# Mutating a Minibinder Against a GntR-Family Regulator

Let me start with the two chains. The target is a GntR-family transcriptional regulator with a UTRA sensor domain, from Frankiaceae; regulators of this family typically bind DNA through one domain and sense a small molecule through the other. The binder is a 94-residue helical minibinder.

Target sequence: MSAPSRPPYTRIAASLRDKIEAGEYPPGSRLPPHRELARTFNAAQETIRRAIAQLQAEGLVETRGQHGTFVQTRPSVRRITTDFYRRRPPGSTESTSPFARSAAASGGRASWDHQTTRETADEQVAERLAIQPGEPVIVTRYLYRYDGTPIQTAVSWEPAALTAGTPIELPEEGAAIGVVARFDLIGQRIDSVEEEIVSRLPTADEGKALELPPGVSVLAMKRTYRVGDKPVETADIVMAGHRSILSYRLAVT

Starting binder sequence: SEGLYKAVFEILMERGREIQKELGAVDPEAIEKEFKETLKVMLKRPFFRMLLEKGAKGELTDDERYKLNAFFEYAVNAVKRLVKKYREEAEAKQ

Computed backbone of the complex, before any changes:
């Protein structure tokens, strides 16, 4: 009586995975060519190809065409801490965005695209901002990159009644960058932030925009900044789940 | 309040003449109109009015002066966009 068999490529994939995890093939190194692996495992090259495809689907290796198959370096993971919300001291000339500061603290490099439009609040946005549906809002849509790869999208809504006719009307074109610093500039001293975070599967558009591997979840955040009880900015934020750590150290009062 | 408006408007018009000198062929009346309209919107902000009043009394902190200057740059940028638009229209007609 033989035990139930598994496809041969799954055993080969498991063996290669174990070698990668043990460091026999270090991160960033090149695996032996398929024909050499075929000799090593006494298997057809098609079987090796399927084993490599499985490892690639697991995010352990990357095929670079004629250059070969490489052990994946750990993807750049951005760690977001509560320092993201810190206020700069009065008189500071620091103009670094909170996203760029978070990226640098994680050892990576930040960039982003943005587009700002005037729109009207729908019912959900109006409720979150404590304004009436149909009131004017300033909407900014972001695509953030970490080490050149998409990592986060955001949509930010601000009441035009607060920001129009001020230096912060266009969030990315003024002297201050980041919501806390921008609202300080116009005398709106933010004193709290609320985050509501869920894990879920991405929409098709999110998967495309963030270039997500199959089966990777997102962290979807609704964030609202307040001055006292008054909401002054609310945002929908979608973060690549495999590349984002949210880390909290909170004072216990 | 009208004296403060006039003083702010004169500051903005001086910057507008510098912009026109730098960028050229723009109707001075269009610049004046743009500053008037922008200043009207800015003056709806109580925080901006407070900064102006403190400025007139010589009571601005360095931080408040920085913030007041940001409001002035907002107005200057509105005019810069207008000047860019005029140049583009003039080139299209030439």
């Amino acid at each position: 009586m033989s035990a139930p068999s598994r496809p041969p490529y799954t055993r080969i994939a498991a063996s290669l995975r174990d070698k990668i995890e043990a460091g026999e093939y270090p991160p960033g190194s090149r695996l032996p060519p398929h024909r050499e692996l075929a000799r090593t495992f006494n298997a057809a090259q098609e079987t090796i190809r399927r084993a490599i495809a499985q490892l690639q689907a697991e995010g352990l290796v990357e095929t670079r065409g004629q250059h070969g198959t490489f052990v994946q370096t750990r993807p750049s993971v951005r760690r977001i801490t509560t320092d993201f919300y810190r206020r700069r001291p009065p008189g500071s000339t620091e103009s670094t965005s909170p996203f760029a500061r978070s990226a640098a603290a994680s050892g990576g490099r930040a960039s982003w695209d943005h587009q700002t439009t005037r729109e009207t609040a729908d019912e959900q946005v109006a409720e979150r901002l404590a304004i009436q549906p149909g009131e004017p809002v300033i909407v900014t849509r972001y695509l953030y990159r970490y080490d050149g790869t998409p990592i986060q999208t955001a949509v930010s809504w601000e009441p035009a009644a607060l920001t129009a006719g001020t230096p912060i009307e266009l969030p990315e074109e003024g002297a201050a960058i980041g919501v806390v610093a921008r609202f300080d500039l116009i005398g709106q001293r933010i004193d709290s932030v609320e985050e509501e975070i869920v894990s879920r599967l991405p929409t098709a558009d999110e998967g495309k925009a963030l270039e997500l591997p199959p089966g990777v979840s997102v962290l979807a955040m609704k964030r609202t900044y307040r001055v006292g009880d008054k909401p002054v900015e609310t945002a929908d934020i979608v973060m690549a789940g495999h590349r984002s750590i949210l880390s909290y150290r909170l004072a216990v009062t | 309040s009208e004296g403060l408006y006039k003083a702010v408007f004169e500051i903005l018009m001086e910057r507008g003449r510098e912009i026109q000198k730098e960028l050229g062929a723009v109707d001075p009346e269009a610049i004046e109109k743009e500053f008037k309209e922008t200043l009207k919107v800015m003056l709806k902000r109580p925080f901006f009015r407070m900064l102006l009043e403190k400025g007139a009394k010589g009571e601005l902190t360095d931080d408040e002066r920085y913030k007041l200057n940001a409001f002035f740059e907002y107005a200057v940028n509105a005019v810069k966009r207008l000047v860019k638009k005029y140049r583009e229209e003039a080139e299209a007609k030439q």

## The site

The binder sat against two kinds of target surface. One was a short helical stretch, Asp184, Leu185 and Ile186, with Gly187 just after it. The other was a set of loops, chiefly Ala164 to Pro167, with the acidic residues Glu169 and Glu173 nearby. So the surface was mostly nonpolar, with exposed backbone and some negative charge at one edge.

On the binder, helix 4 did most of the work. Its Tyr66, Lys67, Ala70, Phe71 and Tyr74 all touched the target. Val41 on helix 2, Arg45 in a loop and Phe47 at helix 3 completed the interface.

Every structure here was modelled, and every verdict on binding is a computed one, drawn from how a structure prediction model scored the interface; nothing was measured. Each trial was compared with the best design so far, which I'll call the template.

## Trial 1: Phe47→Trp

We begin on helix 3 of the binder. In the template, Phe47 rested against the target's Ile186 and Gly187. The mutation kept an aromatic ring but made it larger.

For this binder, Phe47→Trp was predicted to hinder binding, by a clear margin, and the template stayed as it was. The model could not place Trp47 reliably, so its contacts can't be read. A likely reason is size: the bulkier indole may not have fitted where phenyl did.

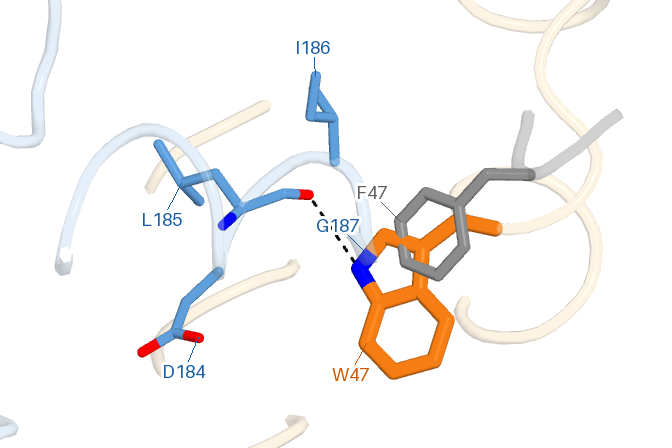
Close-up of Phe47→Trp, with the old side chain in gray, the new one in orange and the target's Asp184, Leu185, Ile186 and Gly187 in blue. Dashes in these pictures mark polar contacts in a single prediction; the text counts only contacts that most of the models share.

## Trial 2: Phe71→Met

Now to helix 4. Phe71 lay across the target's Thr166, Pro167 and Ile186, bridging the loop and the helical stretch. Methionine is also nonpolar, but it is flexible and has no ring.

The thing to know about Phe71→Met is that it was predicted to weaken the interaction with the target, again clearly. The template was unchanged. Met71 had no dependable position in the model. The loss probably reflects the missing aromatic face.

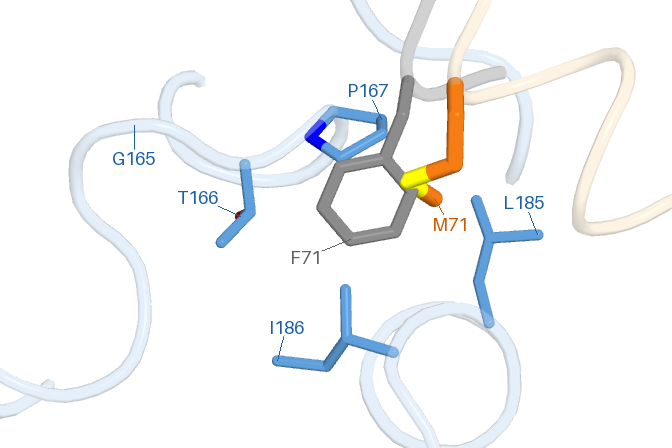
Close-up of Phe71→Met, with the target's Gly165, Thr166, Pro167, Leu185 and Ile186.

## Trial 3: Tyr74→Asn

One turn further along helix 4, Tyr74 did two jobs. Its ring touched the target's Gly165, Thr166 and Pro167, and its side chain hydrogen-bonded to Glu169. Asparagine is polar but much smaller.

Tyr74→Asn was predicted to be unfavorable for binding, a plain step down, so the template held. Asn74 was not confidently positioned. Asparagine can still form hydrogen bonds, so the likelier cost was the lost ring.

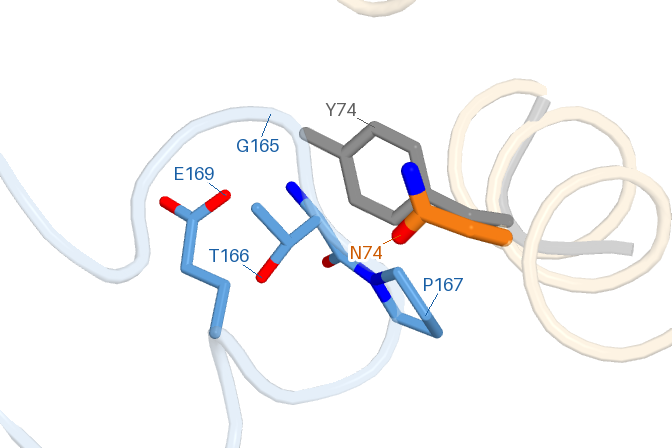
Close-up of Tyr74→Asn, with the target's Gly165, Thr166, Pro167 and Glu169.

## Trial 4: Phe71→Gln

Back to Phe71, still touching Thr166, Pro167 and Ile186 of the target. This time the replacement was polar as well as ringless.

The Phe71→Gln variant's predicted affinity for the target decreased, clearly, and the template was kept. The model gave no trustworthy placement for Gln71. A polar amide was probably a poor substitute for an aromatic ring beside proline and isoleucine.

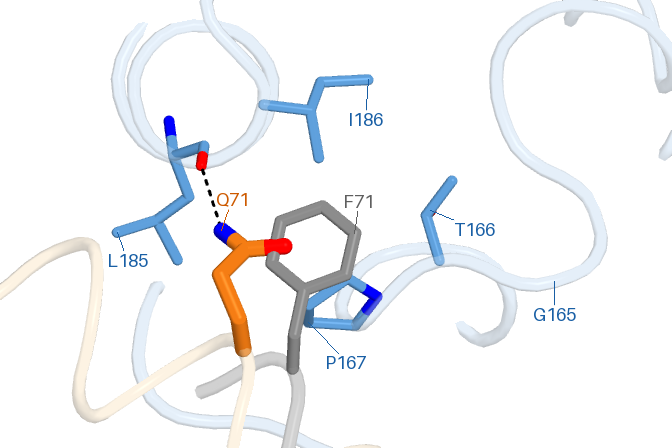
Close-up of Phe71→Gln, with the target's Gly165, Thr166, Pro167, Leu185 and Ile186.

## Trial 5: Val41→Ala with Arg45→Ile

Here two mutations came together. Val41 on helix 2 touched the target's Gly165. Arg45, in the loop after it, made side-chain hydrogen bonds to the backbone of Ala161 and Ala164 and also lay against Thr166.

As far as binding the target goes, Val41→Ala with Arg45→Ile was predicted to be neutral, and the template was not replaced. Ala41 had no steady contact with the target, Ile45 only grazed Gly165 and Thr166, and Phe71 lost its contact with Thr166. With so much contact gone and so little change in the verdict, the arginine's hydrogen bonds may have been worth less than they looked, though the pair can't be separated.

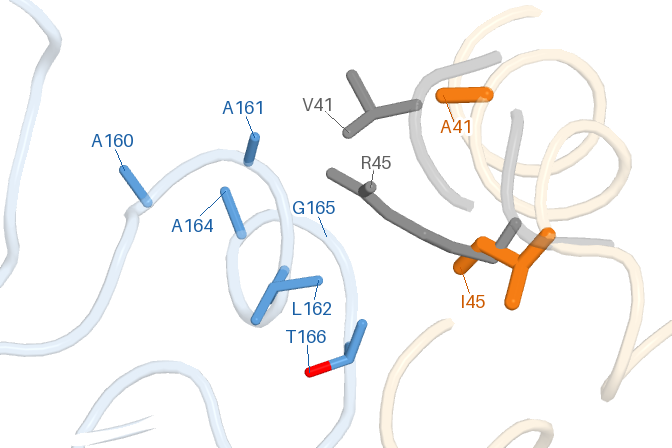
Close-up of Val41→Ala and Arg45→Ile, with the target's Ala160, Ala161, Leu162, Ala164, Gly165 and Thr166.

## Trial 6: Tyr74→Lys

Tyr74 again, with the same contacts to Gly165, Thr166 and Pro167 and the same hydrogen bond to Glu169. Lysine brought a positive charge close to that acidic residue, in exchange for the ring.

For this binder, Tyr74→Lys was predicted to hinder binding, and by a wide margin. The template carried on. Lys74 could not be placed with confidence. Opposite charge nearby evidently did not make up for the ring, which fits what asparagine showed.

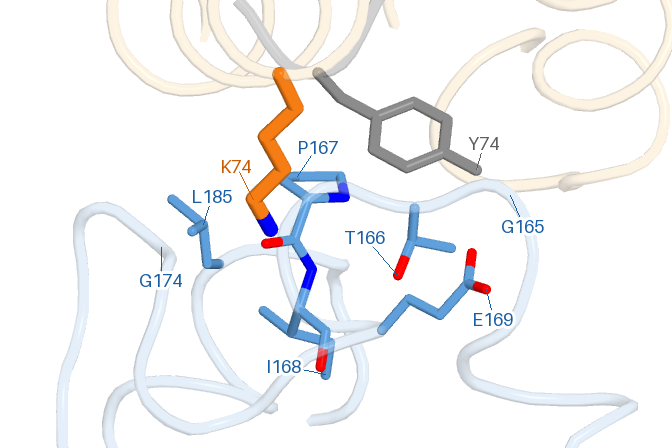
Close-up of Tyr74→Lys, the variant laid onto the earlier design's pose, with the target's Gly165, Thr166, Pro167, Ile168, Glu169, Gly174 and Leu185.

## Trial 7: Gln20→Met

This one sat away from the interface. Gln20, on helix 1, had no steady contact with the target, and the mutation swapped a polar side chain for a nonpolar one.

The thing to know about Gln20→Met is that it was predicted to strengthen the interaction with the target, and by a large step. It became the new template. Met20 did not touch the target either. The gains were elsewhere: Met42 reached Gly165, Arg45 added a hydrogen bond to the backbone of Leu162, and Arg81 came to rest on Leu170. The effect looks indirect, and the contacts don't reveal how it arose.

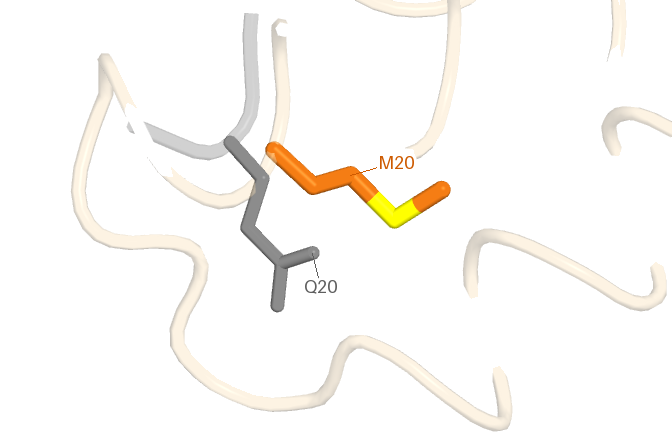
Close-up of Gln20→Met, the old binder laid onto the new pose, with no target residue close enough to be drawn.

## Trial 8: Tyr74→Leu

In the new template, Tyr74 was busier still. It touched Gly165, Thr166, Pro167 and Glu169, and hydrogen-bonded to both Glu169 and the backbone of Gly165. Leucine offered a nonpolar side chain without ring or hydroxyl.

Tyr74→Leu was predicted to be very unfavorable for binding, and the template remained. Leu74 had no reliable position. Nonpolar character alone seems not to have been enough here; leucine cannot make the tyrosine's side-chain hydrogen bonds.

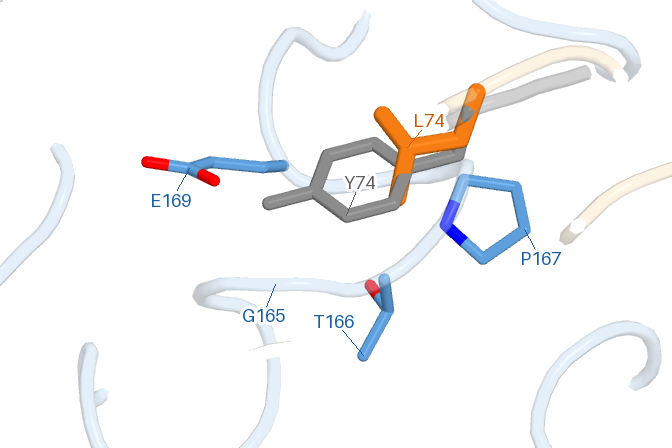
Close-up of Tyr74→Leu, with the target's Gly165, Thr166, Pro167 and Glu169.

## Trial 9: Phe71→Leu

Phe71 still spanned Thr166, Pro167 and Ile186. Leucine kept the nonpolar character and gave up the ring.

The Phe71→Leu variant's predicted affinity for the target decreased sharply, and the template stood. Leu71 was not placed with confidence. Together with methionine, this suggests that being nonpolar was not sufficient, and that the flat aromatic surface mattered.

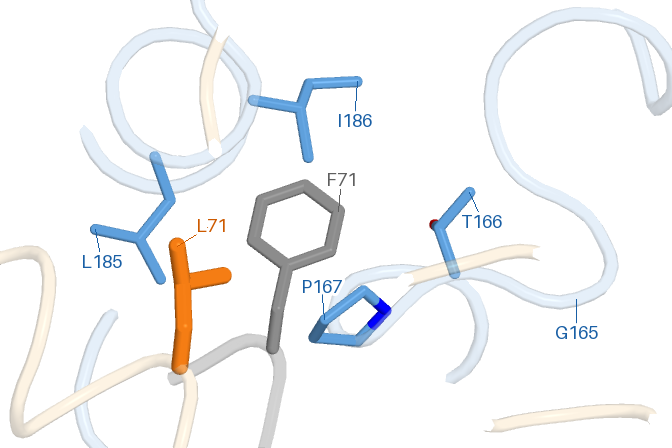
Close-up of Phe71→Leu, with the target's Gly165, Thr166, Pro167, Leu185 and Ile186.

## Trial 10: Arg45→Asn

Arg45 now hydrogen-bonded to the backbone of the target's Ala161, Leu162 and Ala164, and lay against Leu162 and Thr166. Asparagine is shorter and uncharged.

As far as binding the target goes, Arg45→Asn was predicted to be beneficial, a plain improvement, and it was carried forward as the template. Yet Asn45 made only slight contact with Thr166, and Tyr74 lost its hydrogen bond to Gly165's backbone. The contacts don't explain the gain; they do suggest the arginine was dispensable.

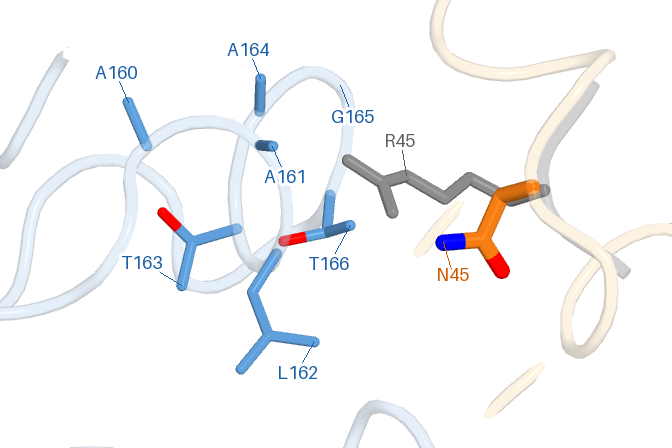
Close-up of Arg45→Asn, with the target's Ala160, Ala161, Leu162, Thr163, Ala164, Gly165 and Thr166.

## Trial 11: Asp27→Asn with Lys93→Ala

Two mutations again, both off the interface. Asp27 sat in a loop and Lys93 near the end of helix 4, and neither steadily touched the target. Each mutation removed a charge.

For this binder, Asp27→Asn with Lys93→Ala was predicted to be binding-neutral, so the template was retained. Neither new residue contacted the target. That is unsurprising for positions this remote.

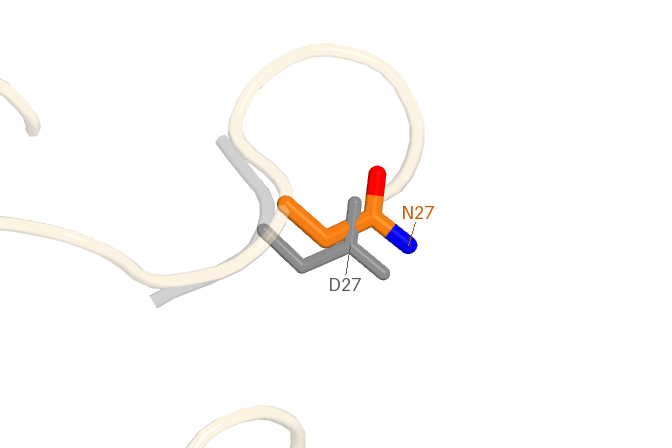
Close-up of Asp27→Asn, with no target residue close enough to be drawn.

## Trial 12: Val41→Leu with Phe71→Trp

This pair was on the interface. Val41 touched the target's Ala164, and Phe71 held its usual place against Thr166, Pro167 and Ile186. Both replacements were larger and still largely nonpolar.

The thing to know about Val41→Leu with Phe71→Trp is that the pair was predicted to strengthen the interaction with the target, clearly, and it became the template. Leu41 touched Gly165 as well as Ala164. Trp71 kept all three of the phenylalanine's contacts and added a side-chain hydrogen bond to the backbone of Leu185. Phe47 also reached Leu185, and Arg81 formed a salt bridge with Glu169, while Met42 lost Gly165 and Lys67 lost its hydrogen bond to Asp184's backbone. Greater nonpolar contact probably helped, but the trial can't divide the credit.

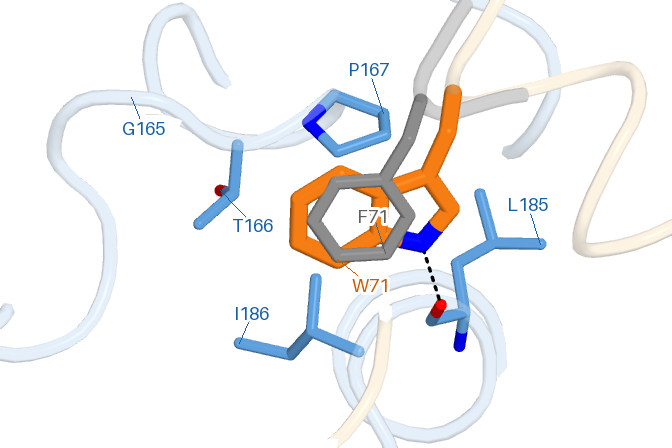
Close-up of Phe71→Trp, with the target's Gly165, Thr166, Pro167, Leu185 and Ile186.

## Trial 13: Phe47→Lys

Phe47 now touched Leu185, Ile186 and Gly187 of the target. Lysine replaced its ring with a long, charged chain.

Phe47→Lys was predicted to be strongly unfavorable for binding, and the template was left alone. Lys47 still reached Ile186 and Gly187 but not Leu185, and Tyr66 lost Leu185 too. A charged side chain was likely a poor match for this nonpolar patch.

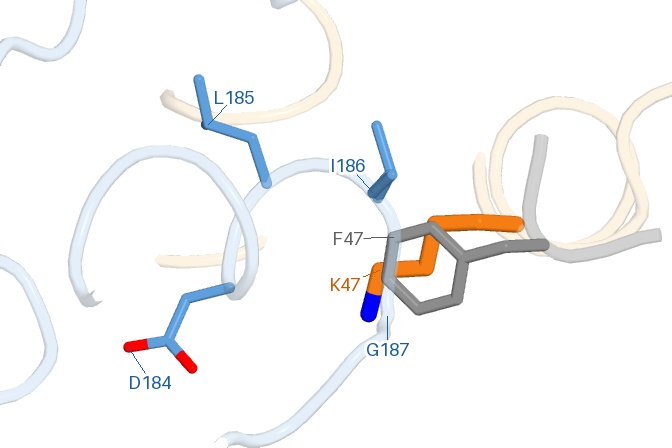
Close-up of Phe47→Lys, with the target's Asp184, Leu185, Ile186 and Gly187.

## Trial 14: Lys67→Tyr with Tyr74→Asp

Both of these were on helix 4. Lys67 lay against the target's Leu185. Tyr74 touched Gly165, Thr166, Pro167 and Glu169, with its hydrogen bond to Glu169.

The predicted affinity of the Lys67→Tyr, Tyr74→Asp variant for the target decreased greatly, and the template persisted. Neither new side chain was confidently placed. Aspartate would have put negative charge near Glu169, a likely source of repulsion, but the share due to Lys67→Tyr is unknown.

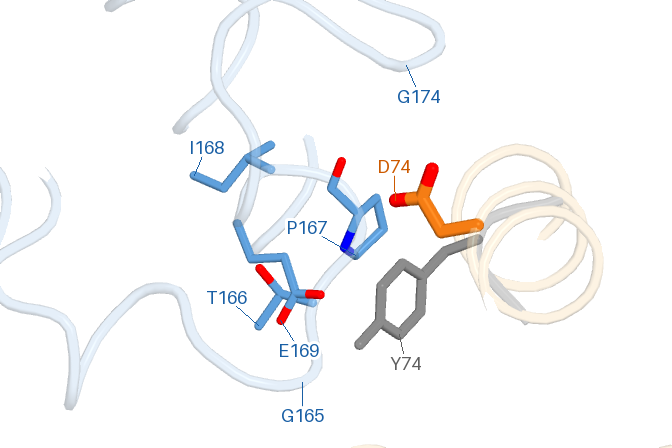
Close-up of Tyr74→Asp, the variant laid onto the earlier design's pose, with the target's Gly165, Thr166, Pro167, Ile168, Glu169 and Gly174.

## Trial 15: Phe47→Tyr

Phe47 once more, against Leu185, Ile186 and Gly187. Tyrosine kept the ring and added a hydroxyl.

As far as binding the target goes, Phe47→Tyr was predicted to be neutral, and the template did not change. Tyr47 touched the same three residues. The ring seems to be what counted, with the hydroxyl adding nothing visible.

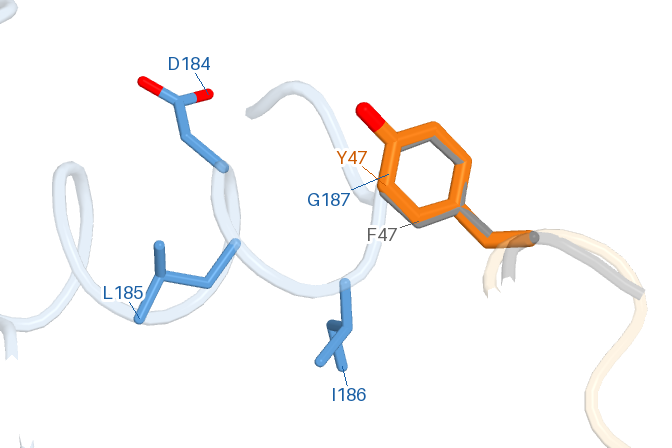
Close-up of Phe47→Tyr, with the target's Asp184, Leu185, Ile186 and Gly187.

## The best design

The best design overall was the template from the Val41→Leu, Phe71→Trp trial, which also carried Gln20→Met and Arg45→Asn. It was predicted to bind far better than the starting design.

Final binder sequence: SEGLYKAVFEILMERGREIMKELGAVDPEAIEKEFKETLKLMLKNPFFRMLLEKGAKGELTDDERYKLNAWFEYAVNAVKRLVKKYREEAEAKQ

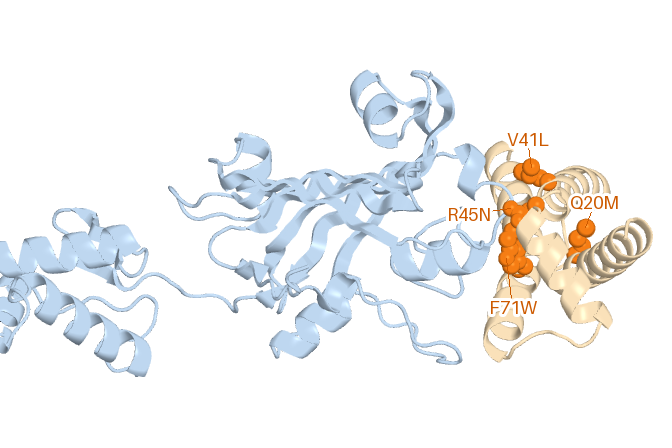
The whole final complex, with the target in pale blue, the binder in pale orange and the side chains that differ from the start as orange spheres.

## What this target wants from a binder

The predictions favor an aromatic anchor at three places. At position 71, facing Thr166, Pro167 and Ile186, they favor a ring: methionine, glutamine and leucine all fell short, while tryptophan did well, though only tested alongside Val41→Leu. At position 47, against Leu185 to Gly187, they favor phenylalanine or tyrosine over the larger tryptophan or charged lysine. At position 74 they favor tyrosine, which pairs a ring with a hydrogen bond to Glu169; asparagine, lysine and leucine each lost ground, as did aspartate in a double mutant.

Around those anchors, a modest nonpolar residue at 41 suits Ala164 and Gly165, with leucine perhaps better than valine. Arg81, beside Glu169 and Glu173, looks worth keeping on grounds of charge, though it was never mutated. Arginine at 45 appears unnecessary despite its many hydrogen bonds. And Gln20→Met is a reminder that a residue far from the target can shift the prediction strongly, for reasons its contacts don't show.

What to avoid, then, is losing the rings at 71 and 74, or putting charge at 47. Whether the final design truly binds is a question for the bench.